Mutating a minibinder against a BON domain-containing protein

The binder covers a patch of β-strands and adjoining loops on its target, a BON domain-containing protein. This surface combines nonpolar valine, isoleucine, cysteine and phenylalanine side chains with polar and charged groups. The binder, 87 residues long, meets it with its own second, third and fourth strands.

Target sequence: MYMPWPLPDENWFADTSRQPEPDHEDLRLEALVAQRLSIDWTTRRQQITVAVQNRVVILAGVVSNANARQVAADLAYDVPGVFDICNTLRLSGPRRSHR

Starting binder sequence: SPPIEDRIQIFVEKEGYGLYYVKITIENITEEEAEEIERRLEERFGGNVRIAKLKDILSIHAHNISKKEVEEIIRIVKEVLEEYENQ

Here is the predicted structure of the unmutated complex.
């Protein structure tokens, strides 16, 4: 009985329909933002989803305190090459006014 | 789905004489709505408007645009959302 190597993941060529190619700089920025959030004491235990497209960072999820929400935005914005931030993080508990 | 006005947040800020920054965040967006908004904004503005999407959130950003251009971006977004509201 033979156990051949796994075949390559075929989704890379099955995705040739009109789907856009990933932007490598956006992927790099996403990784850098996620890394900073995972290291920083204020954000590392928060469940924050990060996406980057056209150099715009979207932050989504629910965080436990307002400081974590603000620090996440500050860390993302400070990554060189980020054009803008969309901070959609919500606080657990009662709704807070925010600009 | 929620009413359109509850899905959109619009932030506009003056950046200079006759020039503005706009940020529009749209929640609960469908793939069809996002694709049509992207298509219309790309057609009208090209790369002068930046768009990002995460799941059901679409974010639209522009700097150094006129008041008329701000109004046009907002109009396009609202028109698309209204066109898909009954689907």
């Amino acid at each position: 009985m033979y156990m051949p190597w796994p075949l390559p993941d075929e989704n890379w060529f099955a995705d040739t329909s009109r789907q856009p190619e990933p932007d490598h700089e956006d992927l790099r920025l996403e990784a850098l933002v996620a890394q900073r959030l995972s290291i920083d004491w204020t954000t590392r235990r928060q469940q924050i989803t990060v996406a980057v497209q056209n150099r715009v960072v979207i932050l989504a999820g629910v965080v436990s305190n307002a400081n974590a929400r603000q620090v996440a935005a500050d860390l993302a914005y400070d990554v060189p090459g980020v054009f803008d931030i969309c901070n959609t993080l919500r606080l657990s508990g009662p709704r807070r006014s925010h600009r | 789905s929620p009413p359109i006005e509850d899905r959109i947040q619009i932030f506009v800020e003056k950046e200079g004489y006759g020039l503005y920054y706009v940020k529009i965040t749209i929640e609960n967006i469908t793939e069809e709505e996002a694709e049509e908004i992207e298509r219309r904004l790309e057609e009208r503005f090209g790369g002068n408007v930046r768009i990002a999407k995460l799941k059901d959130i679409l974010s639209i950003h522009a700097h150094n645009i006129s008041k008329k251009e701000v109004e046009e971006i907002i109009r396009i977004v609202k028109e698309v959302l209204e066109e898909y509201e009954n689907q």

All structures and mutational effects described here come from computation, and none has been measured in an experiment. Each variant is made from the best design so far and compared with it.

1. Q: What does K53R, in the binder's third strand, do? A: It brings a predicted gain and is carried forward. Lysine and arginine both hydrogen-bond to target Gln53 through the binder's backbone, a contact that needs no particular side chain. Since the bond and the positive charge are unchanged, the contacts do not explain the gain.

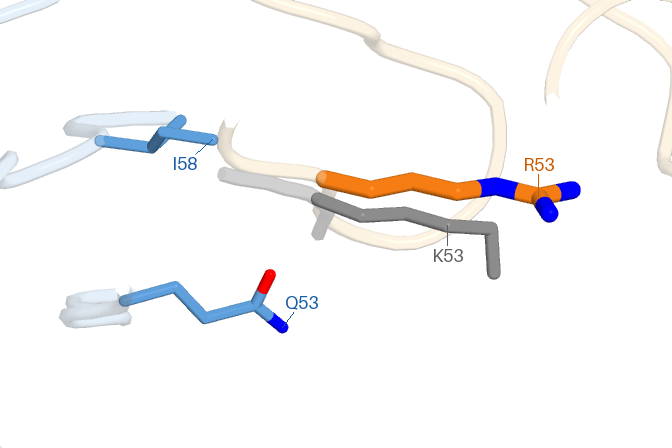
K53R near target Gln53 and Ile58, with the old side chain gray, the new one orange and target residues blue. In every panel, a dashed line is a polar contact in that particular model; the text follows the consensus of the predictions, so the two can differ.

2. Q: How does G47S/V49P/S59K fare? A: Computed binding goes down sharply, with no reliable bound arrangement. Binder Gly47 and Val49 lie in a loop without lasting target contact, while Ser59, in the fourth strand, rests against target Cys86. Lysine may crowd that spot, or serine and proline may distort the loop; their effects cannot be separated.

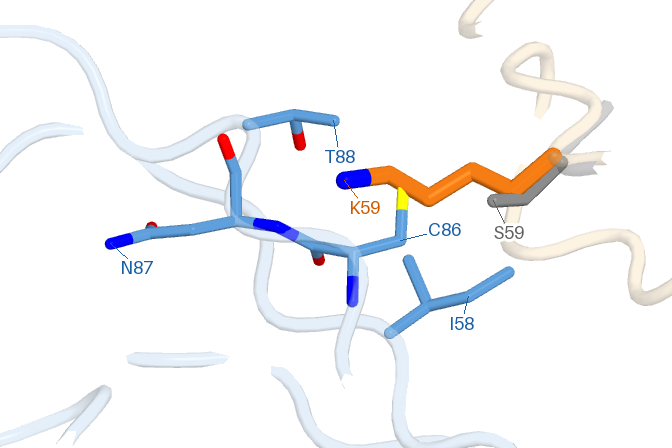
S59K overlaid on the earlier pose, beside target Ile58, Cys86 and Thr88.

3. Q: What follows from R50S in the third strand? A: A large predicted loss follows, and the binder's placement becomes uncertain. Binder Arg50 hydrogen-bonds to the backbone of target Asn54 and lies against target Phe83. Serine is probably too short to span these two loops.

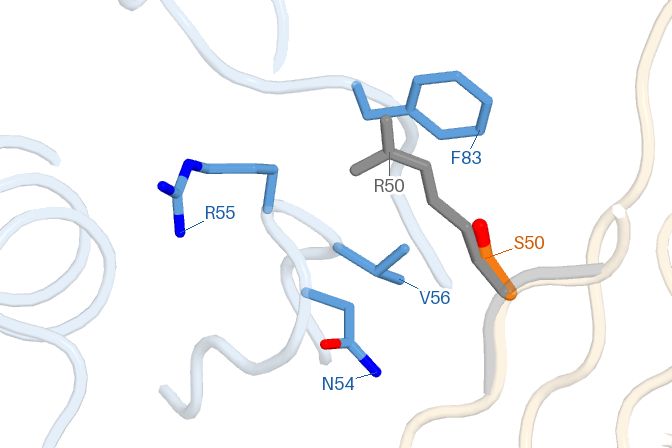
R50S superimposed on the earlier pose, with target Asn54, Val56 and Phe83.

4. Q: And L54Y, farther along that strand? A: It is predicted to be severely damaging, leaving no dependable docking. Binder Leu54 nestles among target Thr49, Ala51 and Ile58. This largely nonpolar patch seems to suit a branched aliphatic side chain better than a long aromatic one with a polar tip.

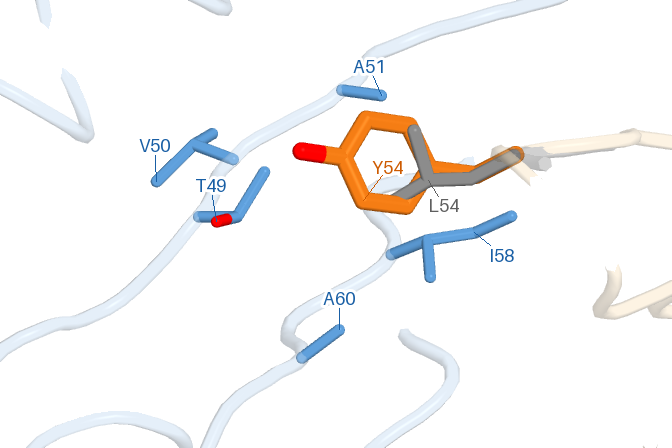
L54Y placed on the earlier pose, among target Thr49, Ala51 and Ile58.

5. Q: What happens with E27K/R50H/A52T? A: The variant scores far below the best design so far and cannot be placed with confidence. Binder Glu27, in the second strand, forms a salt bridge with target Arg90, which lysine could repel. Histidine may miss Arg50's contacts with target Asn54 and Phe83, and threonine adds bulk where binder Ala52 meets target Val56 and Ile58. Any of these could contribute.

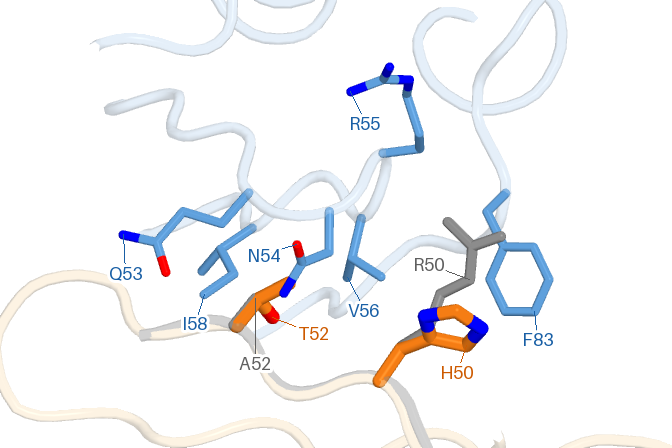
R50H and A52T on the earlier pose, facing target Asn54, Val56, Ile58 and Phe83.

6. Q: What does A52N do on its own? A: It is expected to hurt badly, and no clear binding mode emerges. The methyl group of binder Ala52 fits against target Val56 and Ile58. Asparagine is larger and polar, so it probably lacks both room and hydrogen-bond partners between those side chains.

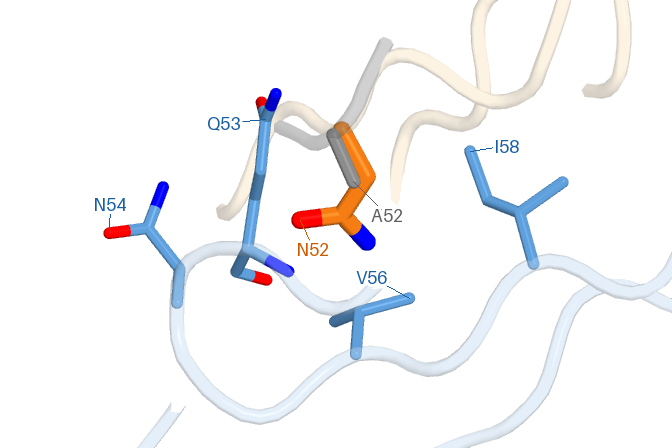
A52N overlaid on the earlier pose, next to target Val56 and Ile58.

7. Q: How does T25V/S59M/H61R compare? A: It gives a large predicted loss, with the binding position unresolved. Binder Thr25 and Ser59 both touch target Cys86, while fourth-strand His61 lies against target Val56 and hydrogen-bonds to Asp84. Arginine could in principle pair with that aspartate, but it and methionine may be too long here. No single mutation can be blamed.

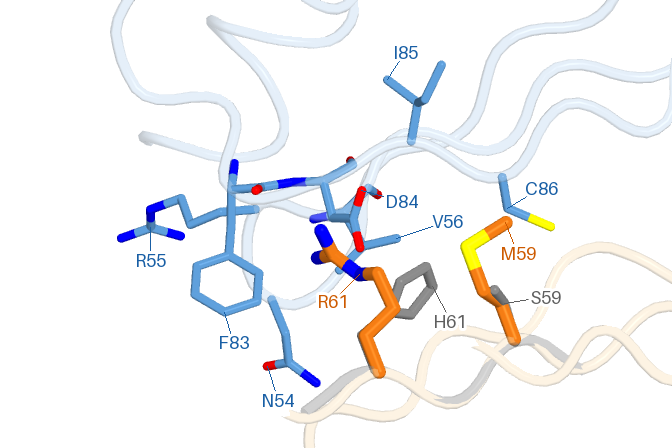
H61R and S59M on the earlier pose, with target Val56, Asp84 and Cys86.

8. Q: What about S59F alone? A: Computed binding goes far down, and the complex is no longer reliably modelled. A bulky ring replaces the small binder serine beside target Cys86. Although the surroundings are partly nonpolar, space appears limited, which would also fit the variants carrying lysine or methionine here.

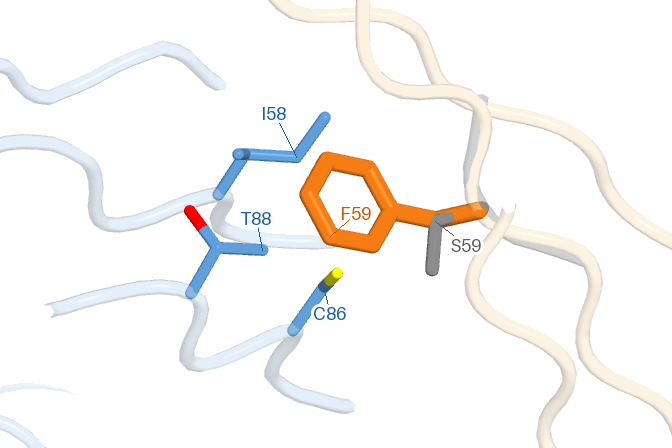
S59F superimposed on the earlier pose, near target Ile58, Cys86 and Thr88.

9. Q: What is the effect of L54R? A: It is predicted to be highly damaging, and the binder finds no convincing position. Arginine would bring a charge to where leucine covers target Thr49, Ala51 and Ile58. As with tyrosine, extra length and polarity seem ill suited to this patch.

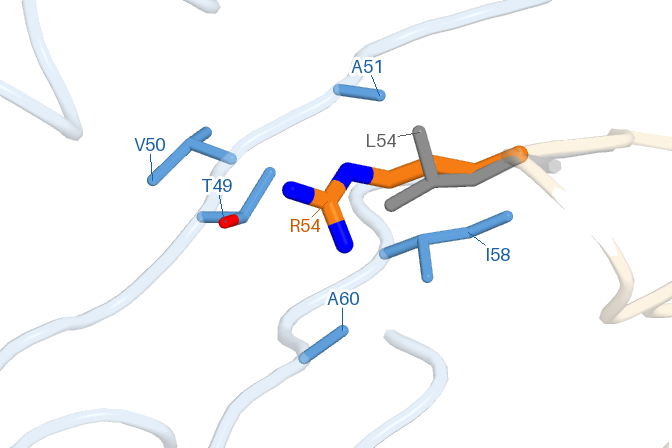
L54R placed on the earlier pose, opposite target Thr49, Ala51 and Ile58.

10. Q: Where does K14D/E31K/I57S land? A: It scores far below the best design so far, without a trustworthy bound structure. Binder Lys14 (first strand) and Glu31 (first helix) make no persistent target contact, whereas Ile57 (fourth strand) leans on target Thr88. Losing that packing is a plausible cause, though the two charge reversals may also matter.

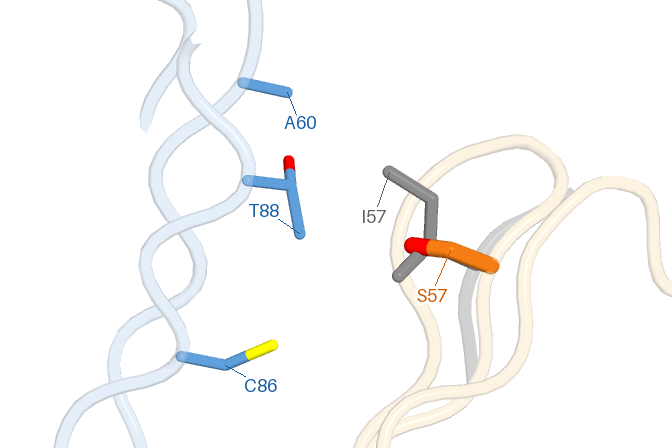
I57S overlaid on the earlier pose, with target Ala60, Cys86 and Thr88.

11. Q: What comes of I8L/E38R/S59A? A: The combination is predicted to be advantageous, and all three mutations join K53R. Binder positions 8 (first strand) and 38 (first helix) have no stable target contact before or after. Ala59 keeps serine's contact with target Cys86 and adds Ile58, while binder Arg50 gains target Val56. A small nonpolar side chain plausibly suits position 59, although S59A is not tested alone.

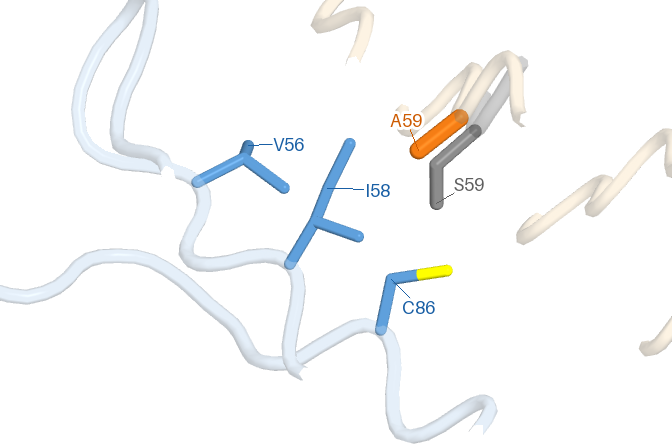
S59A beside target Val56, Ile58 and Cys86.

12. Q: How does H61M, in the fourth strand, perform? A: Computed binding goes down, so histidine stays. Methionine still touches target Val56 and Asp84 and also reaches Cys86, but the hydrogen bond to Asp84 disappears. The added packing apparently does not make up for that polar contact.

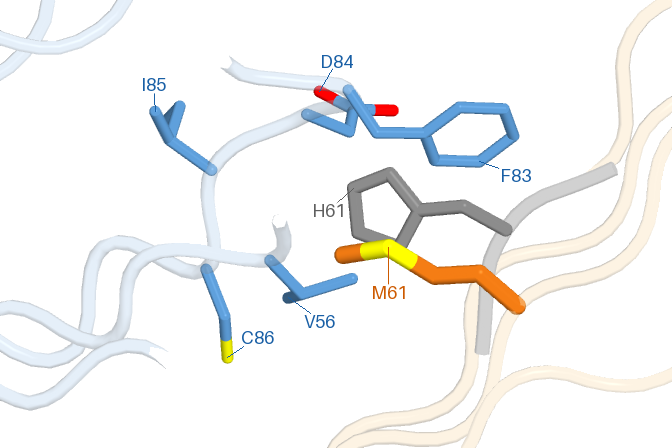
H61M with target Val56, Asp84 and Cys86.

13. Q: What does E27L/L54V/I57Y yield? A: It yields a heavy predicted loss and an uncertain placement. Leucine cannot keep binder Glu27's salt bridge to target Arg90. Valine shortens the reach toward target Thr49, Ala51 and Ile58, and tyrosine may crowd the spot where binder Ile57 meets target Ile58 and Thr88. Each mutation's share is unknown.

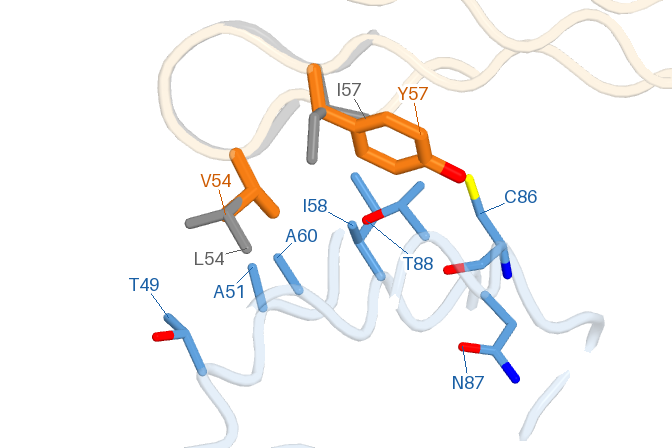
I57Y and L54V on the earlier pose, near target Thr49, Ala51, Ile58 and Thr88.

14. Q: And I51S/A59Y/H63N? A: This set is expected to hurt greatly, and no reliable complex results. Tyrosine replaces the small binder alanine against target Ile58 and Cys86, recalling S59F. Binder Ile51 bonds to target Asn54 through its backbone, which serine could also do, while asparagine may lose His63's contact with target Phe83. Crowding at position 59 is a likely contributor but is not isolated.

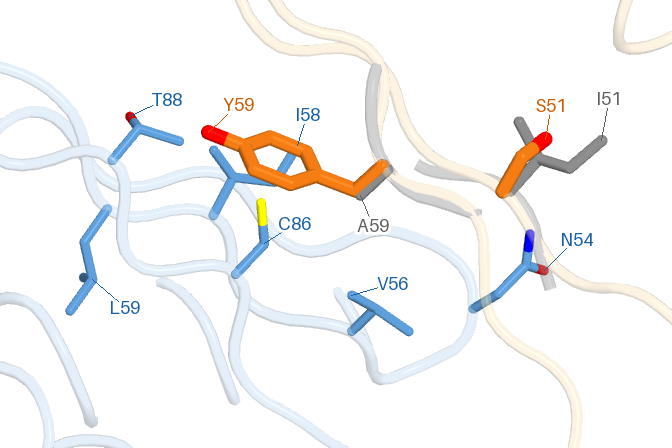
A59Y and I51S on the earlier pose, with target Asn54, Ile58 and Cys86.

15. Q: What does K68E, in the binder's second helix, do? A: It is predicted to be tolerated, with essentially no change, and is not kept. Neither lysine nor glutamate stays in contact with the target, which probably explains why reversing the charge matters so little.

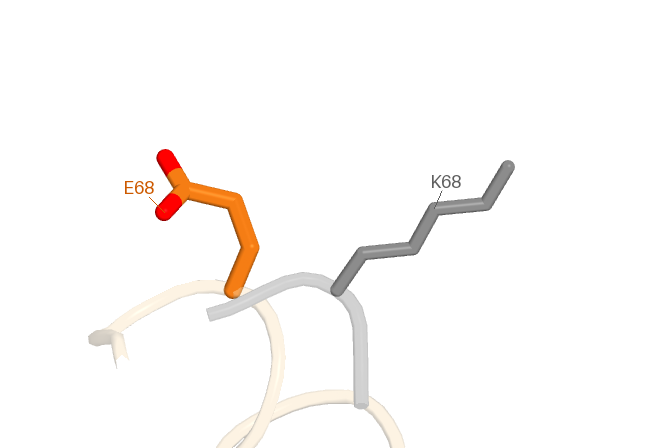
K68E, with no target residue near enough to be drawn.

16. Q: How does H63K, in the fourth strand, fare? A: Computed binding goes up strongly, and the mutation is kept. Like histidine, lysine lies against target Phe83, but it also hydrogen-bonds to that residue's backbone. Its flexible chain probably lets it pack while its amino group reaches the carbonyl. Elsewhere, binder His61 gains contact with target Cys86, and binder Lys23 loses a hydrogen bond to the backbone of target Ile85.

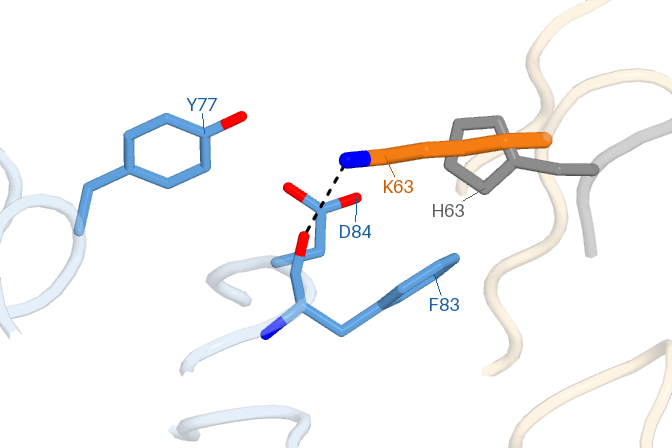
H63K near target Tyr77, Phe83 and Asp84.

The best design overall carries I8L/E38R/K53R/S59A/H63K. Its predicted binding is far above that of the start, and its interface is modelled with confidence.

Final binder sequence: SPPIEDRLQIFVEKEGYGLYYVKITIENITEEEAEEIRRRLEERFGGNVRIARLKDILAIHAKNISKKEVEEIIRIVKEVLEEYENQ

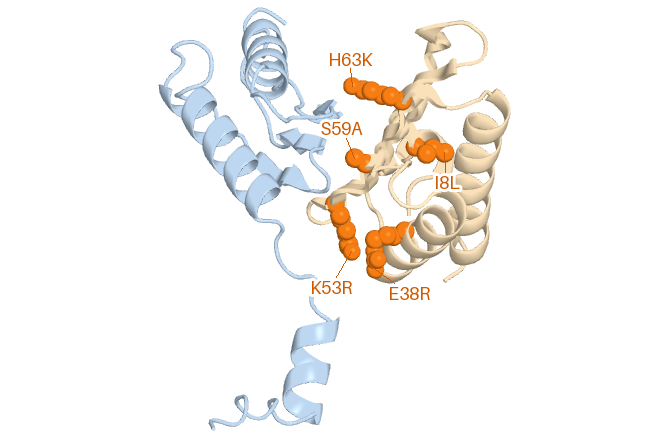
The whole final complex, with the target pale blue, the binder pale orange and side chains that differ from the start as orange spheres.

What does this target want from a binder? The predictions favor a strand whose backbone, at binder positions 51 and 53, hydrogen-bonds to target Asn54 and Gln53, with arginine preferred to lysine at 53. Nearby they favor closely fitted nonpolar side chains: alanine at 52 and 59 over target Val56, Ile58 and Cys86, and leucine at 54 over Thr49, Ala51 and Ile58.

Among polar binder residues, they favor Arg50 spanning target Asn54 and Phe83, His61 bonding to Asp84, and Lys63 reaching the Phe83 backbone. Binder Tyr21, Thr25, Glu27 and Ile57 meet target Asp84, Cys86, Arg90 and Thr88 respectively, though none is tested alone. The predictions argue against bulk at binder position 59, larger polar side chains at 52 or 54, a short residue at 50, and giving up the hydrogen bond at 61.